A binding site made largely of β-strands poses an awkward chemical problem. On this one, hydrophobic leucine and valine side chains lie among serines, threonines and amides, with charged residues nearby, so a binder must cover greasy patches without stranding the polar groups beside them. The target is ACR from Varibaculum, possibly a single domain of it, and the binder is a nanobody. All structures and effects described here are computed predictions, and real binding may differ.

Target sequence: MKQVKKATIPLELTGLGSSEGDSKTWQLQVTLPKAIGTEDMAVPAGQSLELQLLAVAISEGVSLSVNGAARAEGKCVRCLQPLEKSLDFSLSRVYYYPEELAHLLNEVSDDSSVYADLDEAYQVQPDSRLDLEPLLIDAIVPQIPYSVLCSPDCPGLCPECGIMLAKAEAGHHHEKIDPRWSVLANLFDEQEKKDE

Starting nanobody: QVQLVESGGGLVQAGGSLRLSCAASGFTVTNNLMAWYRQAPGKEREWVAAIIPGEDITRYADSVKGRFTISRDNAKNTVYLQMNSLKPEDTAVYYCNVKGFKGLPAGDEYWGQGTQVTVSA

Numbering runs sequentially along each chain, without an antibody scheme. In the starting model, the nanobody's CDR1 and CDR2 loops cover the target's Leu54 and Val56, while CDR3 reaches strands carrying Ser23, Gln52 and Asn67. Each round makes a substitution in the parent, the best nanobody so far.

The first round makes R59K in CDR2, where Arg59 rests against the target's Ile58 and forms a salt bridge with Glu60. With this substitution, predicted affinity is preserved, and the parent stays. Lysine keeps both interactions, presumably because it also offers a hydrocarbon stem and a positive tip.

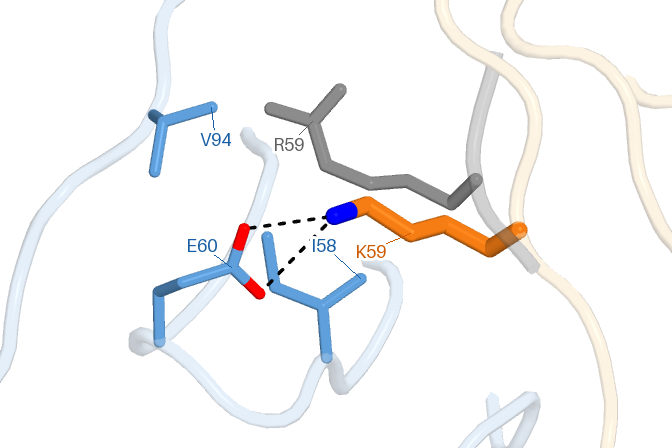
R59K beside target Ile58, Glu60 and Val94, with the old side chain gray, the new one orange and target residues blue. Each close-up shows one of several predicted models, with close polar atoms joined by dashes; the discussion ignores those that don't recur across predictions.

G107E adds a side chain to a CDR3 glycine that only grazes the target's Thr25. Modelled against the target, the variant shows essentially no change in affinity. Glu107 makes a backbone hydrogen bond to Thr25, but its acid group finds no evident partner. Glycine stays.

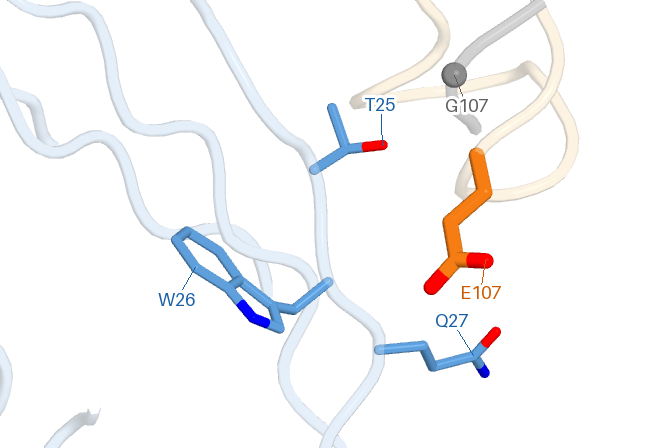
G107E with target Thr25, Trp26 and Gln27.

I52L rearranges the branching of CDR2's Ile52, which packs against the target's Val56. According to the prediction, the variant binds no differently from the parent and is set aside. Leucine gives up the Val56 contact and merely brushes Ser63, so that particular contact seems dispensable when a similar aliphatic group remains.

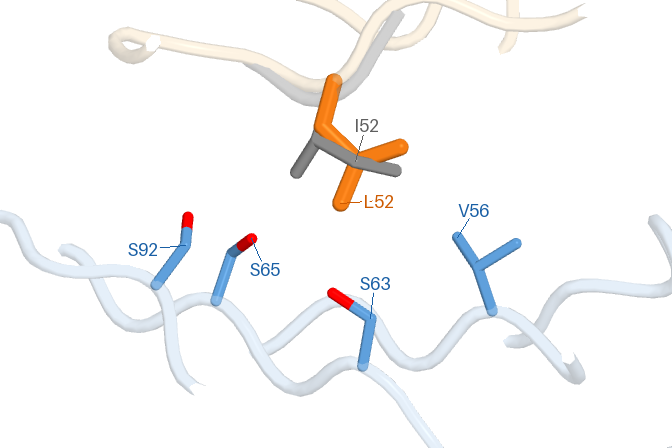
I52L with target Val56, Ser63 and Ser65.

I52Y puts an aromatic ring in place of the same isoleucine over the target's Val56. From what the model says, it likely diminishes binding severely. The variant has no reliable docked position, so there are no contacts to interpret, though the ring may be too bulky.

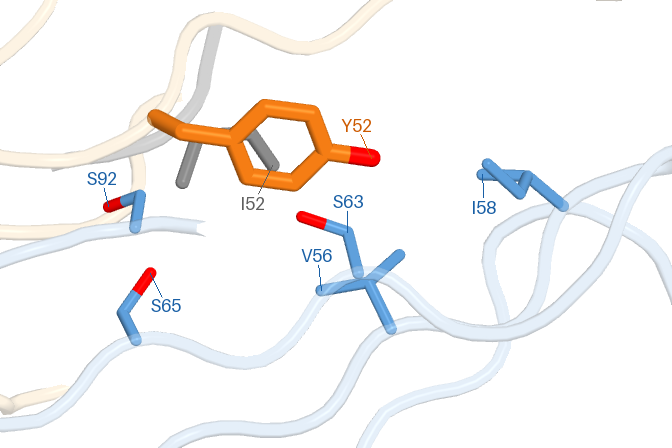
I52Y with target Val56, Ile58 and Ser63.

Next door, P53A replaces a proline that lies on the target's Leu54 and hydrogen-bonds through its backbone to Ser92. Here predicted affinity falls steeply, and the placement of the nanobody becomes uncertain. Proline restricts backbone rotation, so it plausibly holds CDR2 in shape as well as supplying nonpolar surface.

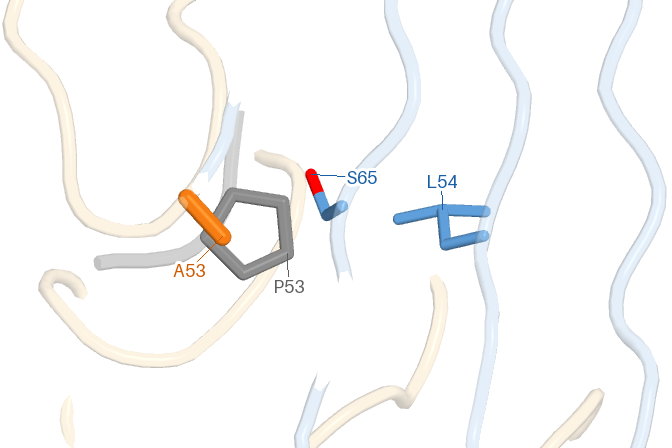
P53A with target Leu54 and Ser65.

I52S swaps the isoleucine on the target's Val56 for a small, polar residue. The computed result is a large loss in affinity, again without a trustworthy arrangement of the complex. With leucine tolerated but neither tyrosine nor serine, position 52 appears to need a medium-sized aliphatic side chain.

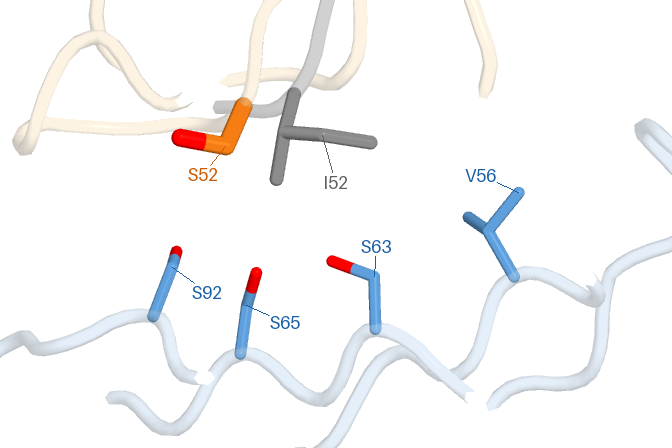
I52S with target Val56, Ser63 and Ser65.

G107P constrains the glycine that skims the target's Thr25. The variant is predicted to bind far worse than the parent. Proline makes no consistent contact with the target. Since glutamate is tolerated here, the trouble is probably proline's rigid backbone or its missing amide hydrogen.

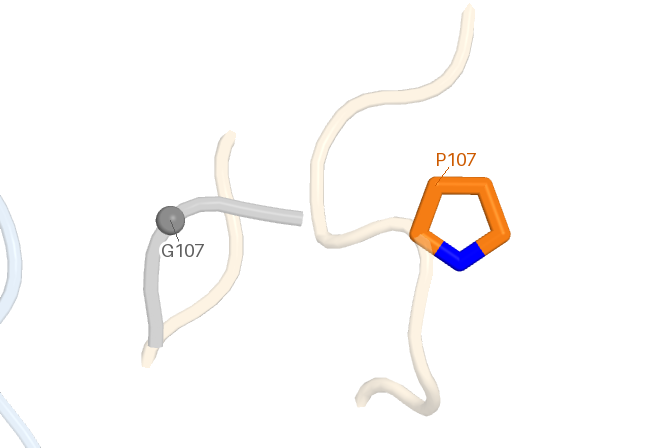
G107P, with the old binder laid onto the new pose and no target residue near enough to draw.

E55L removes the CDR2 glutamate that forms a salt bridge with the target's Arg93. The model suggests that this enhances binding, and the variant becomes the parent. Leu55 packs against Ser92, while the nanobody's Ile52 gains contact with Ser63 and its Arg59 pairs with Glu20. An exposed salt bridge often earns little, because water already satisfies both charges, and closer packing may be worth more.

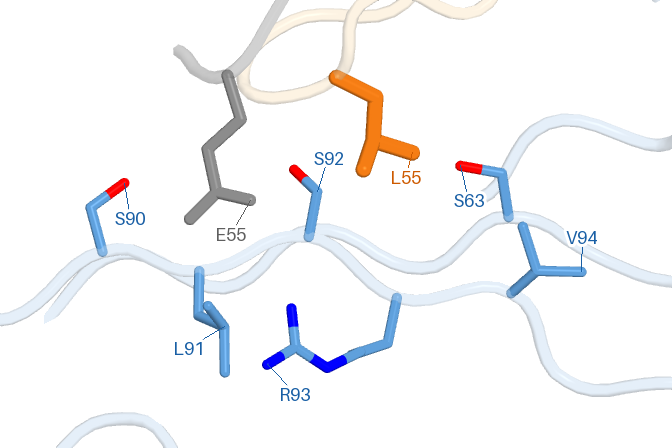
E55L with target Ser90, Ser92 and Arg93.

A106T enlarges a CDR3 alanine that lightly touches the target's Thr25 and Trp26. Predicted affinity climbs, and the substitution joins E55L in the parent. Thr106 now packs against Thr25. The nanobody's Gly107 loses a backbone hydrogen bond to that residue, but its Asp62 no longer sits close to the like-charged target Glu20. Better packing and reduced repulsion could both contribute.

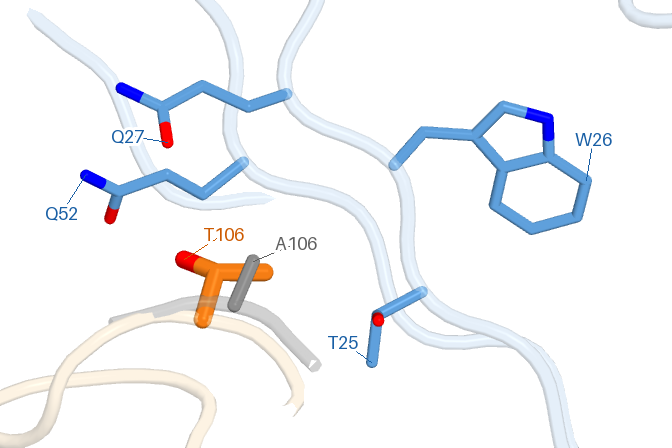
A106T with target Thr25, Trp26 and Gln52.

F101S takes the ring from CDR3's Phe101, which spreads across the target's Gln52, Leu53, Leu54, Ser65, Val66 and Asn67. The modelled variant suffers a large loss in affinity. Serine still touches Leu54 and hydrogen-bonds to Asn67, but the broad packing disappears, as does the salt bridge from the nanobody's Lys65 to Glu20. New hydrogen bonds seem a poor exchange for so much buried surface.

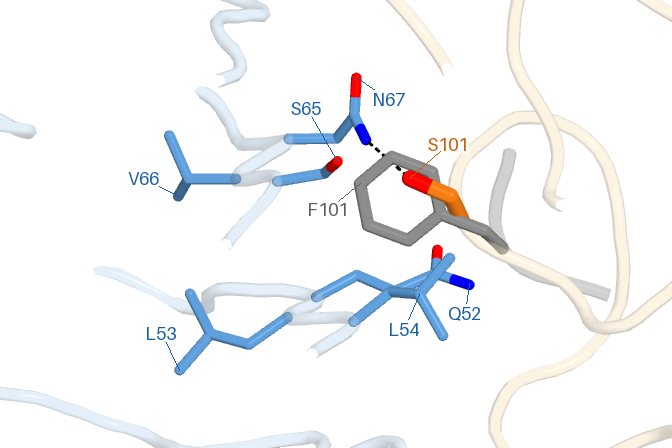
F101S with target Gln52, Leu54, Ser65 and Asn67.

K99Y replaces a CDR3 lysine that hydrogen-bonds to the target's Ser23 and leans on Thr25. According to the prediction, this variant binds much worse than the parent. No dependable complex emerges, so the cause is unclear, but a stiff, neutral ring may be unable to follow lysine's path.

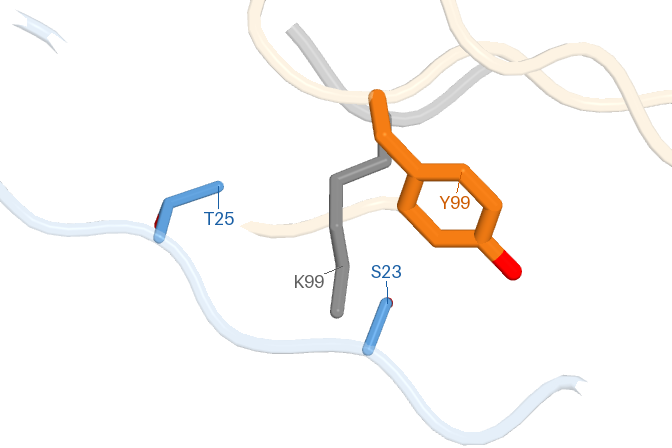
K99Y laid onto the earlier design's pose, with target Ser23 and Thr25.

L33K introduces a charge in CDR1, where Leu33 covers the target's Leu54 and Val56. By the model's account, it likely diminishes binding. Lysine touches Val56 and Ser23 but leaves Leu54, probably exchanging a good hydrophobic match for a charge that is costly to bury.

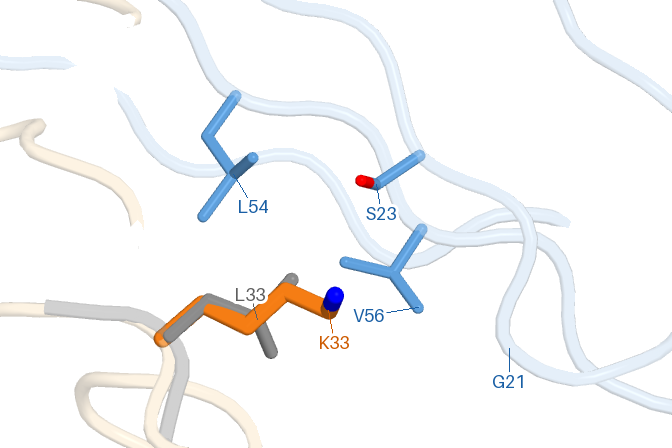
L33K with target Ser23, Leu54 and Val56.

T106L changes the recently added threonine on the target's Thr25. Computed affinity holds about level, and threonine stays. Leucine reaches further, to Gln27 and Gln52, but the nanobody's Ile52 loses contact with Ser63 and its Lys99 with Thr25. The changes may cancel, and position 106 seems not to require a hydroxyl.

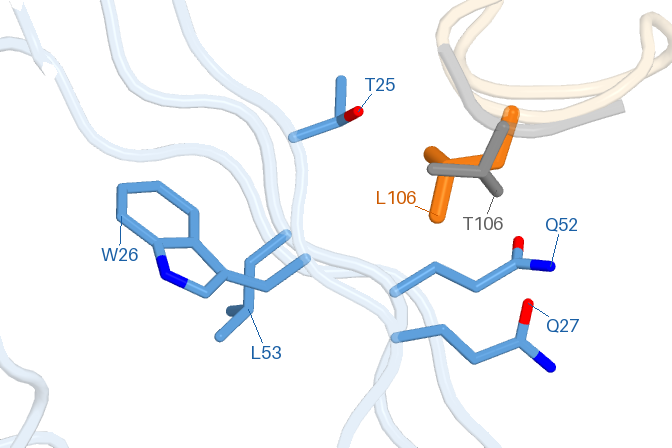
T106L with target Thr25, Gln27 and Gln52.

G100L gives a side chain to another CDR3 glycine at the fringe of the target's Thr25. The predicted result is a loss in affinity. Leucine scarcely reaches Thr25 either, and the nanobody's Lys99 and Thr106 actually gain hydrogen bonds. The contacts do not explain the loss; the loop may need glycine's conformational freedom.

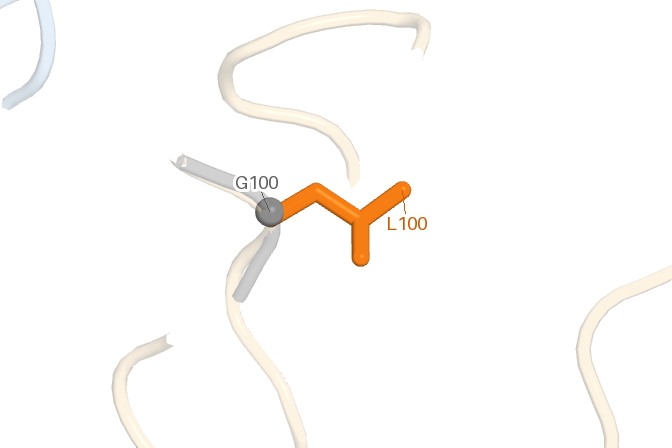
G100L, with no target residue near enough to draw.

R59L removes the charge from Arg59, which by now forms salt bridges with the target's Glu20 and Glu60 while resting on Ile58. The variant is predicted to bind better than the parent and takes its place. Leucine packs against Ile58 and Glu20. Since lysine changes little in the earlier round, the useful feature here is probably nonpolar surface, which leucine supplies without a charge to strip of water.

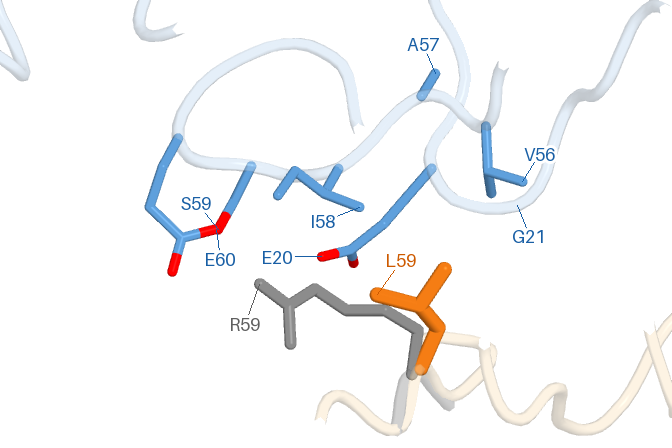
R59L with target Glu20, Ile58 and Glu60.

L55Q puts a polar amide in place of the leucine packed on the target's Ser92. From what the model says, it likely weakens binding greatly. Glutamine only brushes Ser90, Leu91 and Ser92. Although the nanobody's Leu59 gains contacts, its Ile52 leaves Val56 and Ser63, and its Pro53 loses the hydrogen bond to Ser92. With neither leucine's packing nor glutamate's salt bridge, CDR2 apparently shifts out of place.

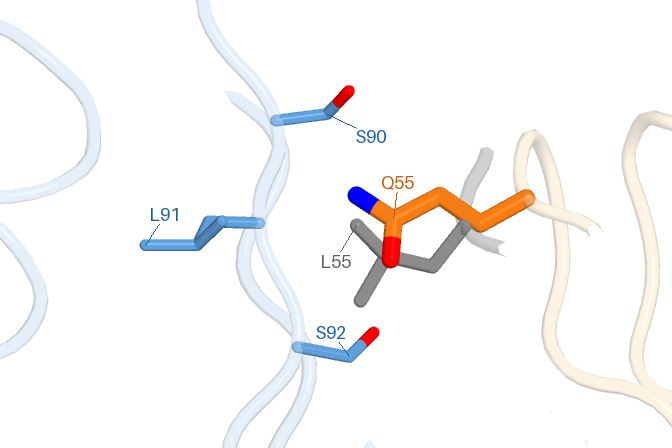
L55Q with target Ser90, Leu91 and Ser92, the old binder laid onto the new pose.

K99R exchanges the lysine at the target's Ser23 and Thr25 for another basic residue. Predicted affinity is preserved, and lysine stays. Arginine keeps both interactions and adds a hydrogen bond to the Ser23 backbone. Set beside the tyrosine result, this suggests that a long, flexible, positive hydrogen-bond donor suits the position.

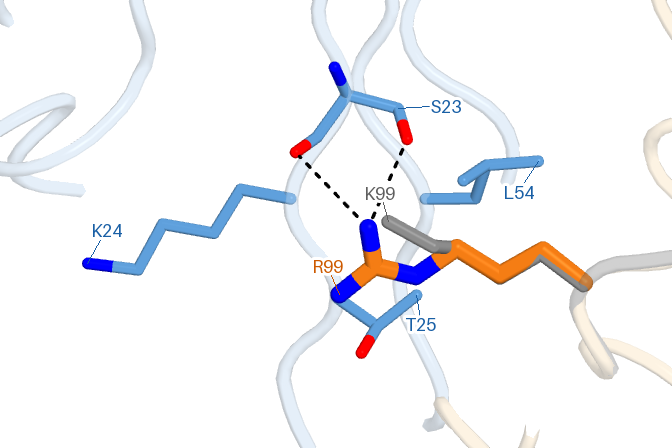
K99R with target Ser23, Lys24 and Thr25.

L33Q places a neutral polar residue where leucine covers the target's Leu54 and Val56. Modelled against the target, the variant loses affinity. Glutamine hydrogen-bonds to Ser23 but no longer packs on either hydrophobic residue. As lysine also fares worse, the common cost is probably lost hydrophobic cover, with or without a charge.

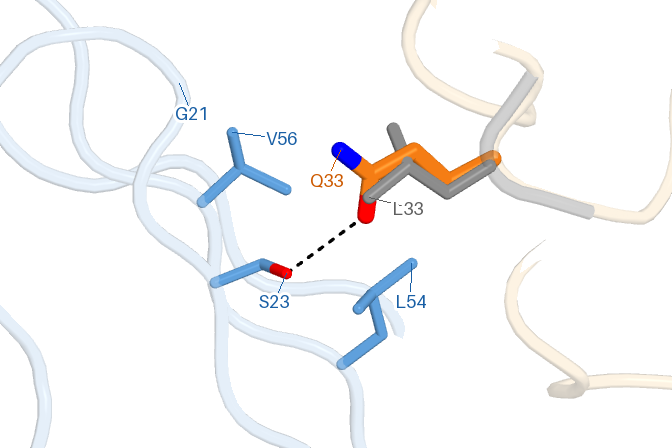
L33Q with target Ser23, Leu54 and Val56.

The best design is E55L/R59L/A106T, which has a confidently modelled interface and is predicted to bind far better than the starting nanobody.

Final nanobody: QVQLVESGGGLVQAGGSLRLSCAASGFTVTNNLMAWYRQAPGKEREWVAAIIPGLDITLYADSVKGRFTISRDNAKNTVYLQMNSLKPEDTAVYYCNVKGFKGLPTGDEYWGQGTQVTVSA

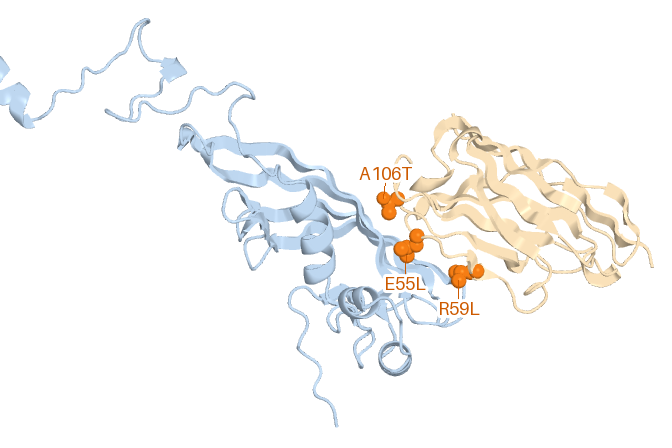
The final complex, with the target pale blue, the binder pale orange and the side chains that differ from the start as orange spheres.

For this target, the predictions favor a hydrophobic center over its Leu54 and Val56, built from the nanobody's Leu33, Pro53 and a medium aliphatic residue at 52, with the broad ring of Phe101 alongside. They favor leucine at nanobody positions 55 and 59, against the target's Ser92 and Ile58, even at the price of salt bridges. Toward the target's Ser23 and Thr25, they prefer lysine or arginine at 99 and threonine or leucine at 106.

They disfavor polar replacements at nanobody positions 33, 52 and 101, glutamine at 55, tyrosine at 52 or 99, and changes likely to disturb the loops, such as losing Pro53, replacing Gly100 with leucine or putting proline at 107. In these models, an extra hydrogen bond does not make up for lost hydrophobic packing.